Editing a nanobody against a Flavobacteriaceae short chain dehydrogenase

Target, a short chain dehydrogenase from Flavobacteriaceae (possibly one domain of it): MNFNNKVIWITGASSGIGKALVASLAKQNCQLIISSRRLTDLETVKNAQPNPENIACVPFDLADYNNMLPIVESAIGRFGTIDILINNGGIS

Starting nanobody, numbered sequentially along the chain: DVQLQASGGGSVQAGGSLRLSCVASQNLDEMTILGWYRQVPGSQRERVALIYGGRINYAGSVEGRFTISRDNAKNSIYLQMNNLKPEDSAVYYCRARLNEFYWGQGTQVTVSS

Computed backbone of the complex, before any changes:
């Protein structure tokens, strides 16, 4: 799969497989939107990468499914698009 | 290949206004995303304003004070900056997506307290 010039949204991004995906994809010519429950965890992952300006943090709690539209709108607004969703969150 | 040329930066007192302009080498109608970013020394570039799919998104720190617009006939993107604050001092870059993302050269904005 070619990720070059894509905007990729990764959920479950602050630990485990999601964190490893962020580190792998951050080496490519793409932009990442990363999500988990806590902003501070996301910022730690982002700032560990070689080009953190290509990564935007969008924290949210999957337990509140009634608010997904504003969360999606917020994520889109970070780079103006979402080309690929990697739903690694494992909660829903 | 897209070239973007930003201009209109300068020095102003807090509370003042500036208008930035960015001229694209290709038709803006073909671009899916247009925007402005800014960078202070030692920091990453941050989003200021984007136009995408008929929508506009502003960073919270500039909402209500800055207005992004476009003029397709002039292949130009604008950023009207009102009620400027010292924390708005930065190099401002325009950005556009056609087949990929392209950056303009920066224009310096300095706001004195």
């Amino acid at each position: 799969m070619n990720f070059n010039n894509k905007v990729i949204w990764i959920t479950g991004a602050s630990s485990g497989i999601g964190k490893a995906l962020v580190a792998s994809l951050a080496k490519q010519n793409c932009q990442l939107i990363i999500s988990s429950r806590r902003l501070t965890d996301l910022e730690t992952v982002k700032n560990a990468q070689p080009n953190p300006e290509n990564i935007a943090c969008v924290p949210f709690d999957l337990a509140d499914y009634n608010n997904m539209l504003p969360i999606v709108e917020s994520a889109i607004g970070r780079f103006g698009t979402i080309d690929i969703l990697i739903n690694n969150g494992g909660i829903s | 290949d897209v070239q973007l040329q930003a201009s209109g930066g300068g020095s102003v007192q807090a509370g003042g206004s500036l208008r930035l302009s960015c001229v694209a080498s290709q038709n803006l109608d073909e671009m899916t995303i247009l925007g402005w970013y800014r960078q202070v020394p030692g920091s990453q570039r941050e989003r200021v304003a984007l136009i995408y799919g008929g929508r506009i998104n502003y960073a919270g720190s500039v909402e209500g004070r800055f207005t992004i617009s476009r003029d397709n006939a002039k292949n130009s993107i604008y950023l009207q900056m009102n009620n400027l604050k010292p924390e708005d001092s930065a190099v401002y870059y325009c950005r556009a997506r056609l087949n990929e993302f392209y950056w303009g050269q920066g224009t310096q904005v300095t706001v004195s307290s």

All structures here are computed models, and every binding outcome is a prediction drawn from them rather than a measurement.

1. The binder edit E100→Q, in CDR3, left predicted affinity about the same. E100 lay against target N5 and hydrogen-bonded to it, and Q100 did likewise. A neutral asparagine can accept either an acid or an amide as its partner, so the charge seemed unnecessary. The starting design remained the incumbent.

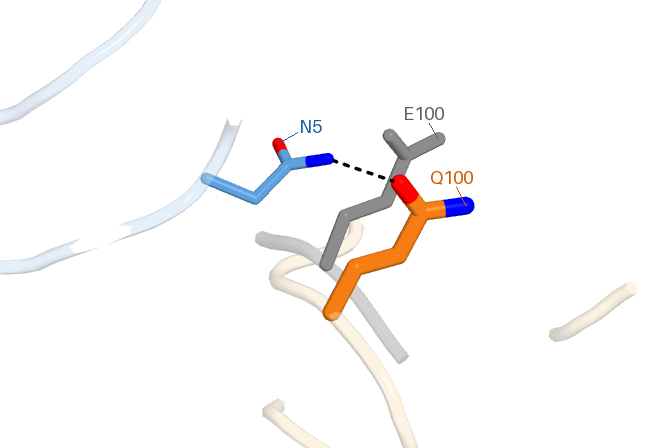
E100→Q beside target N5, with the old side chain in gray, the new one in orange and the target's residues in blue. Here and below, any dashes link polar atoms that lie close in one sampled model; the text follows the consensus of the predictions, so the two can differ.

2. L50→R in CDR2 with R97→N in CDR3 scored far below the incumbent. L50 had rested on target F79, while R97 had formed a salt bridge with target D83 and a hydrogen bond to the backbone of N5. The mutant could not be placed reliably, so its contacts were unknown. Putting a charge against an aromatic patch and removing the acid's partner were both plausible causes.

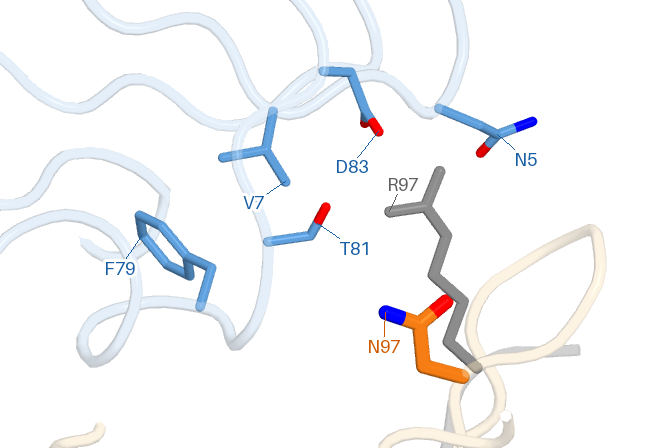
R97→N overlaid on the earlier design's pose, with target N5, V7, F79, T81 and D83.

3. I33→G in CDR1 was predicted to diminish binding sharply. I33 had covered G80 and T81 in a target loop, and without it the model found no dependable arrangement. Glycine has no side chain to fill that space and also loosens the backbone, either of which could explain the loss.

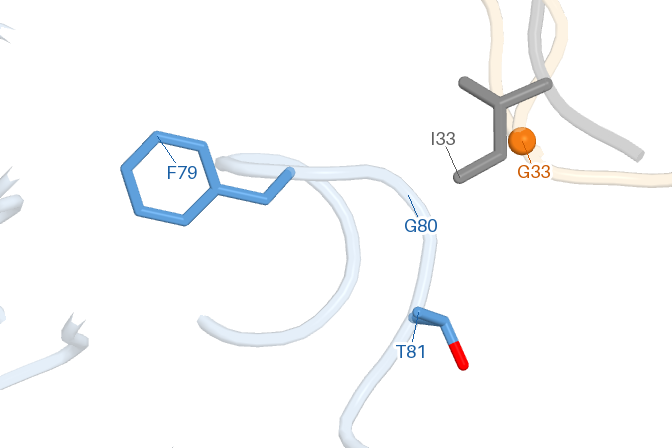
I33→G near target F79, G80 and T81.

4. With R95→Y and R97→Y, both in CDR3, the nanobody became a much poorer predicted binder. R95 had hydrogen-bonded to target Q31, and R97 had held N5 and D83. The mutant's position was uncertain. Tyrosine can donate a hydrogen bond, but it lacks arginine's charge and flexible reach, which probably mattered at this polar edge.

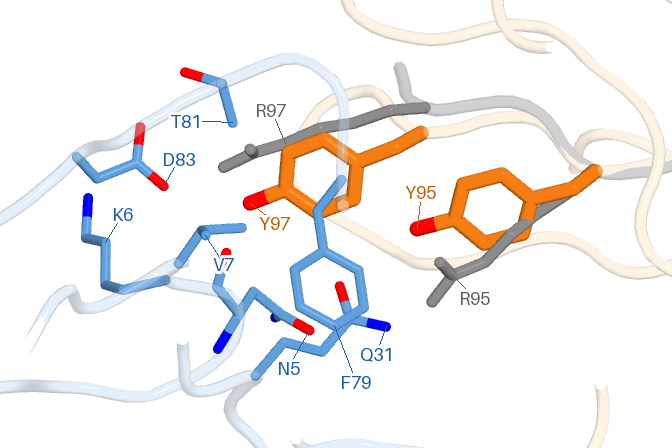
R95→Y and R97→Y superposed on the earlier pose, with target N5, K6, V7, Q31, F79, T81 and D83.

5. Predicted affinity fell steeply for the combination of L50→S, Y52→R, R95→K and F101→M. Binder Y52, in CDR2, had lain across target I76, G77 and G80 at the end of a helix, and F101, in CDR3, had touched the strand residues V7 and Q31. The edits removed both rings and also altered the partners of target F79 and Q31. No trustworthy complex emerged, and no single edit could be blamed.

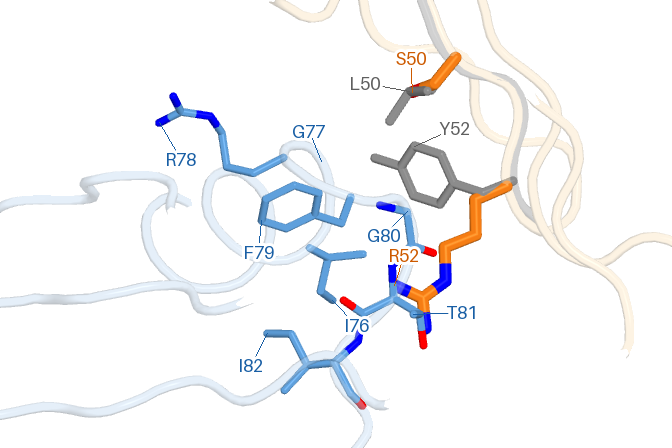
Y52→R and L50→S placed on the earlier pose, with target residues I76 through I82.

6. I33→V with N99→D, in CDR3, was predicted to boost binding. V33 kept the contact with target G80 and T81, so a smaller branched side chain sufficed where glycine had not. N99 had only grazed target N5, and D99 made no lasting contact. Binder R97 also gained a contact with T81, perhaps reflecting a snugger fit, though the credit could not be divided between the edits. This mutant became the incumbent.

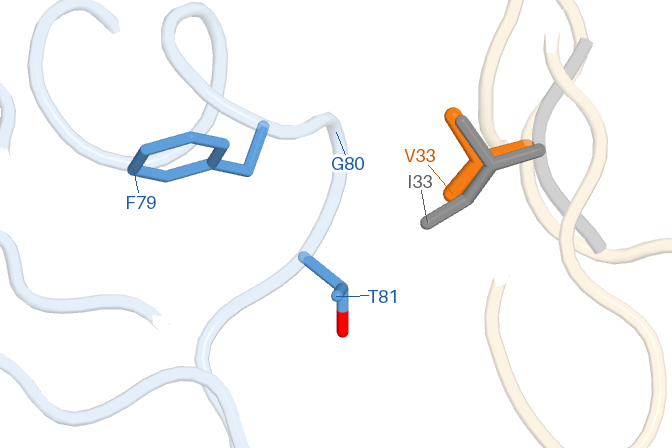
I33→V next to target F79, G80 and T81.

7. The mutant carrying L50→P and R55→K, both in CDR2, was far less likely to bind, by the model. In the incumbent, L50 met target F79 and R55 formed a salt bridge with target E73, but the mutant had no clear docking position. Lysine preserves the charge, whereas proline shortens the hydrophobic side chain and can distort a strand, making L50→P the stronger suspect.

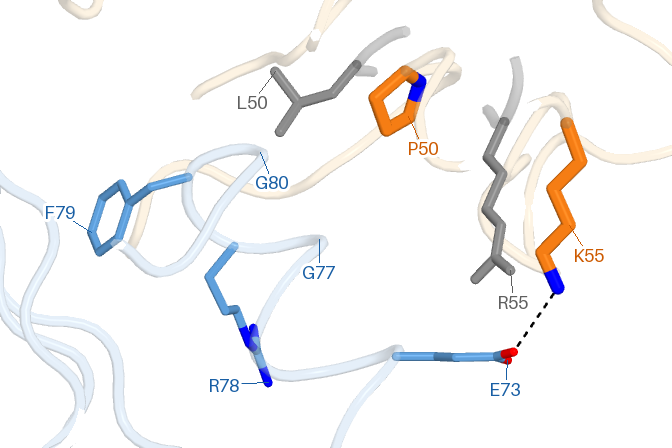
L50→P and R55→K with target E73, G77, R78, F79 and G80.

8. Y52→Q together with R55→N also scored far below the incumbent. The edits removed the ring over target I76, G77 and G80 and the charge facing E73, and the modeled placement became unreliable. Glycines leave the target's backbone exposed, and a flat ring probably covers such a surface better than a flexible amide.

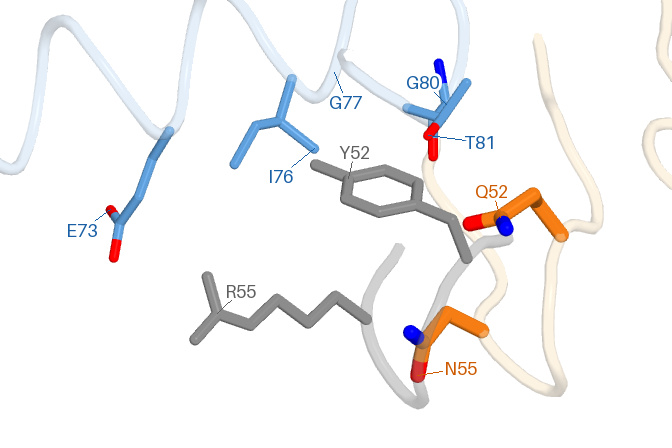
Y52→Q and R55→N with target E73, I76, G77, G80 and T81.

9. Y52→E alone caused a large decrease in predicted affinity. With no credible complex, the glutamate's contacts could not be read, but changing this position was evidently enough to lose the fit. An acid would cover target I76 and the glycines poorly, and it might also be repelled by nearby E73.

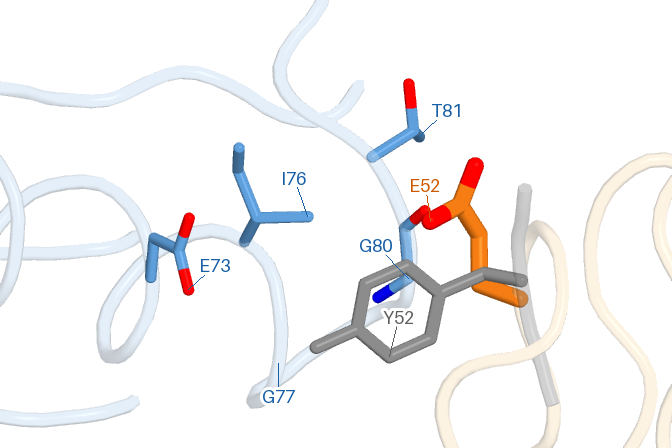
Y52→E with target E73, I76, G77, G80 and T81.

10. D29→S in CDR1 made no real difference to predicted binding. Neither side chain had a persistent contact with the target, which fit the indifference to losing this charge. The edit was not kept.

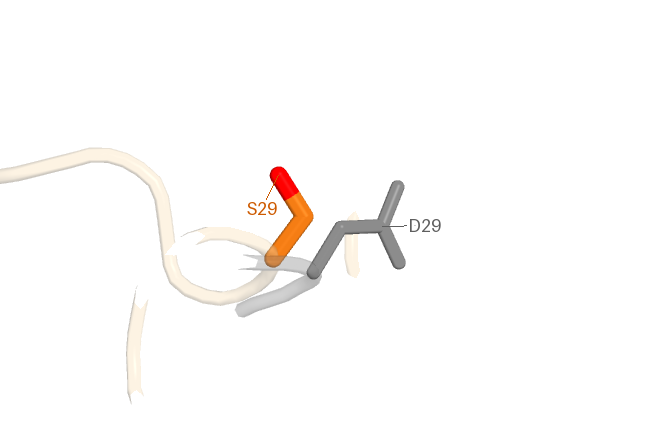
D29→S, with no target residue close enough to be drawn.

11. L50→V on its own gave a far poorer predicted binder. The model could no longer settle on a binding position, although valine is also hydrophobic. It is shorter than leucine and branches nearer the backbone, so it may have failed to reach target F79. The trimming tolerated at binder position 33 was not tolerated here.

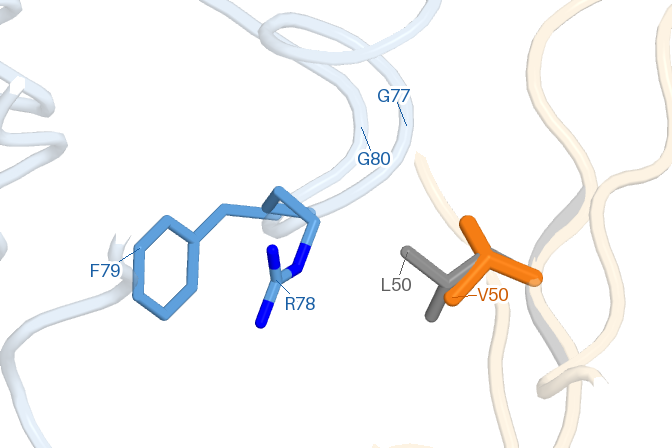
L50→V overlaid on the earlier pose, with target G77, R78, F79 and G80.

12. E100→Q, now on the background containing V33 and D99, scored above the incumbent. Q100 still leaned on target N5 but lost the hydrogen bond that E100 had made, so the contacts did not explain the gain. Removing a negative charge beside binder D99 may have helped, which would fit the lack of effect in mutant 1. This became the new incumbent.

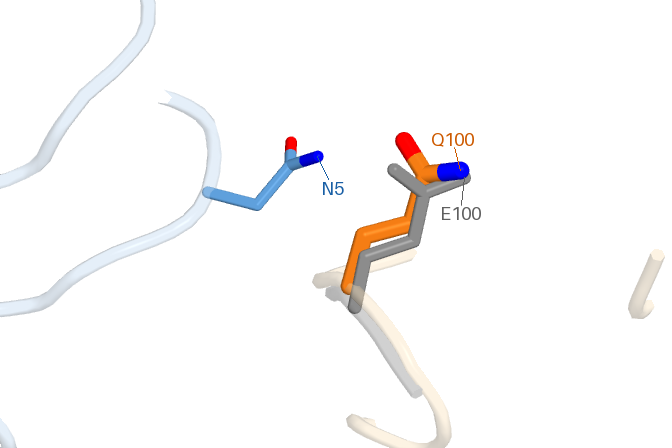
E100→Q beside target N5.

13. Pairing L50→Q with F101→W was predicted to diminish binding greatly. A polar amide replaced the leucine on target F79, a bulkier ring replaced the phenylalanine on V7 and Q31, and the resulting complex was too uncertain to interpret. Given the sensitivity of position 50, this said little about tryptophan itself.

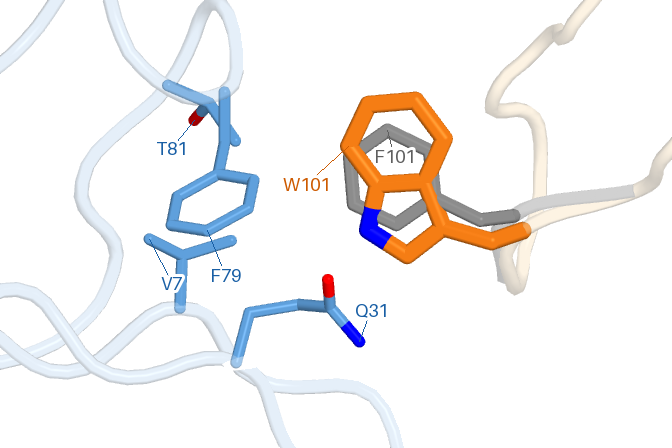
F101→W superposed on the earlier pose, with target V7, Q31, F79 and T81.

14. R55→T left the nanobody about as likely to bind, by the model. The salt bridge to target E73 disappeared, and T55 made no regular contact in its place. The bridge therefore looked dispensable, as solvent-exposed ones often are, which pointed to positions 50 and 52 as the trouble in mutants 7 and 8. The incumbent kept R55.

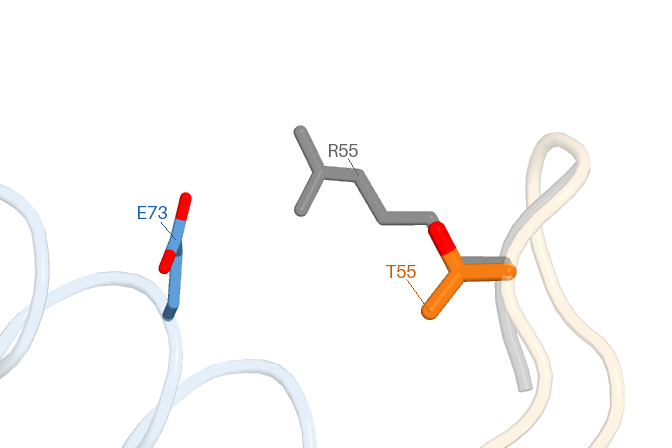
R55→T near target E73.

15. D29→S plus N57→S, in CDR2, scored level with the incumbent. S29 again stayed clear of the target. S57 retained the asparagine's contact with target G77 and added a hydrogen bond to its backbone. A new bond often merely replaces one to water, which may be why it brought no evident benefit. Neither edit was kept.

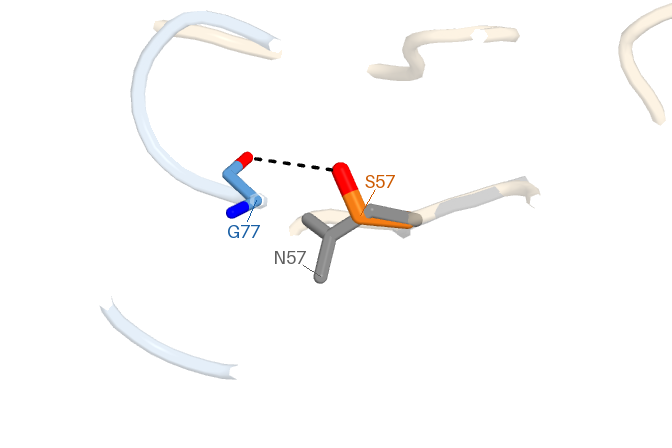
N57→S beside target G77.

16. D29→S, E30→D, M31→F and N57→S together increased predicted affinity. S57 again hydrogen-bonded to the backbone of target G77, while the three CDR1 positions had no stable target contact before or after. Elsewhere, binder framework residue R45 came to rest against target E53. The comparison with mutant 15 suggested that E30→D, M31→F or both contributed, perhaps by reshaping CDR1, though neither was tested alone. All four edits passed into the new incumbent.

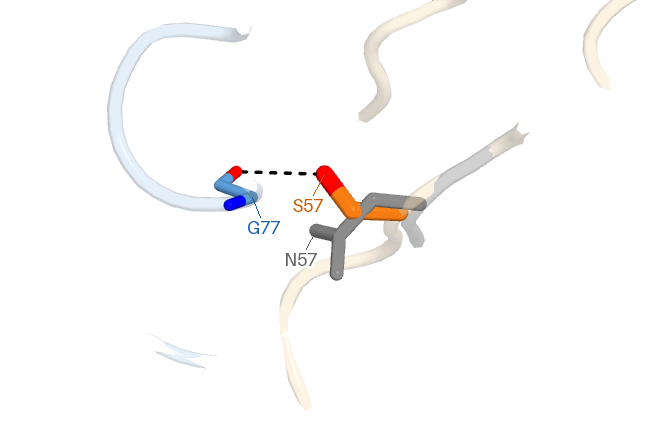
N57→S next to target G77.

17. V33→Y with Y52→V was much less likely to bind, according to the model. The small side chain on target G80 and T81 became a large ring, while the ring over I76, G77 and G80 became a small side chain. No convincing placement was found. Crowding at 33, lost coverage at 52 or both could have been responsible.

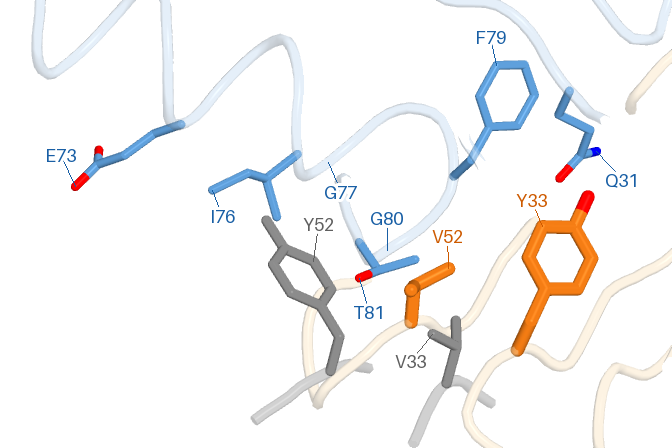
Y52→V and V33→Y with target Q31, E73, I76, G77, F79, G80 and T81.

18. The set L50→V, Y52→F, R55→K and S57→D scored far below the incumbent. These CDR2 positions had faced target F79, the I76/G77/G80 patch, E73 and G77 respectively, and the mutant's contacts could not be determined. L50→V had already been very damaging alone and might account for the whole result, so the milder Y52→F could not be judged.

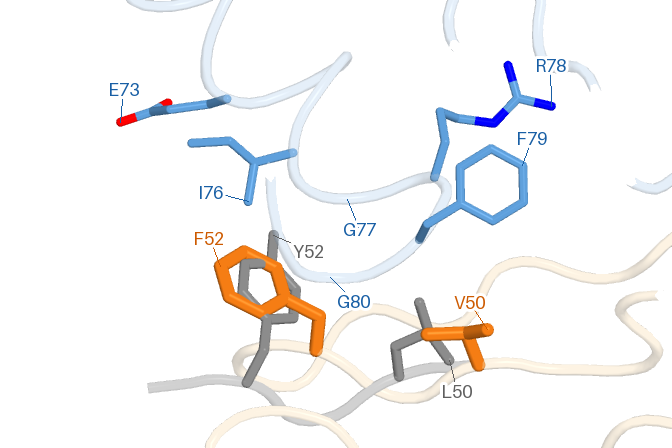
Y52→F and L50→V with target E73, I76, G77, R78, F79 and G80.

The best design overall was mutant 16, a far better predicted binder than the start, with a confidently modeled interface. It carried D29→S, E30→D, M31→F, I33→V, N57→S, N99→D and E100→Q.

Final sequence: DVQLQASGGGSVQAGGSLRLSCVASQNLSDFTVLGWYRQVPGSQRERVALIYGGRISYAGSVEGRFTISRDNAKNSIYLQMNNLKPEDSAVYYCRARLDQFYWGQGTQVTVSS

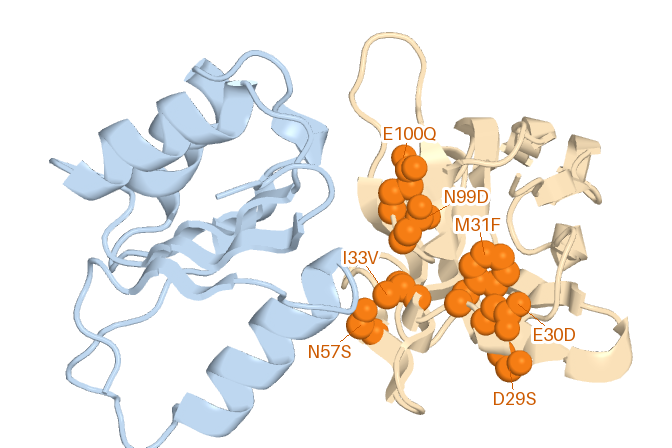
The whole final complex, with the target in pale blue, the binder in pale orange and side chains that differ from the start as orange spheres.

For this target, the predictions favored close, mostly hydrophobic coverage of the helix end and loop from I76 to T81. That meant leucine at binder position 50 against F79, tyrosine at 52 across I76, G77 and G80, and a branched aliphatic residue at 33, valine in the best design, over G80 and T81. Alongside these, the best design kept binder R97 on target D83, N5 and T81, R95 on Q31, and F101 on V7 and Q31, although these three were only ever changed in combination with other edits.

The rim was more forgiving. The final model had binder S57 on target G77, a neutral Q100 on N5 and R45 in a salt bridge with E53, while the bridge from R55 to E73 appeared optional. The predictions argued most clearly against shortening L50, putting an acid at 52 or stripping position 33 to glycine, and more tentatively against replacing the CDR3 arginines. Every predicted gain came with L50, Y52, R95, R97 and F101 left intact.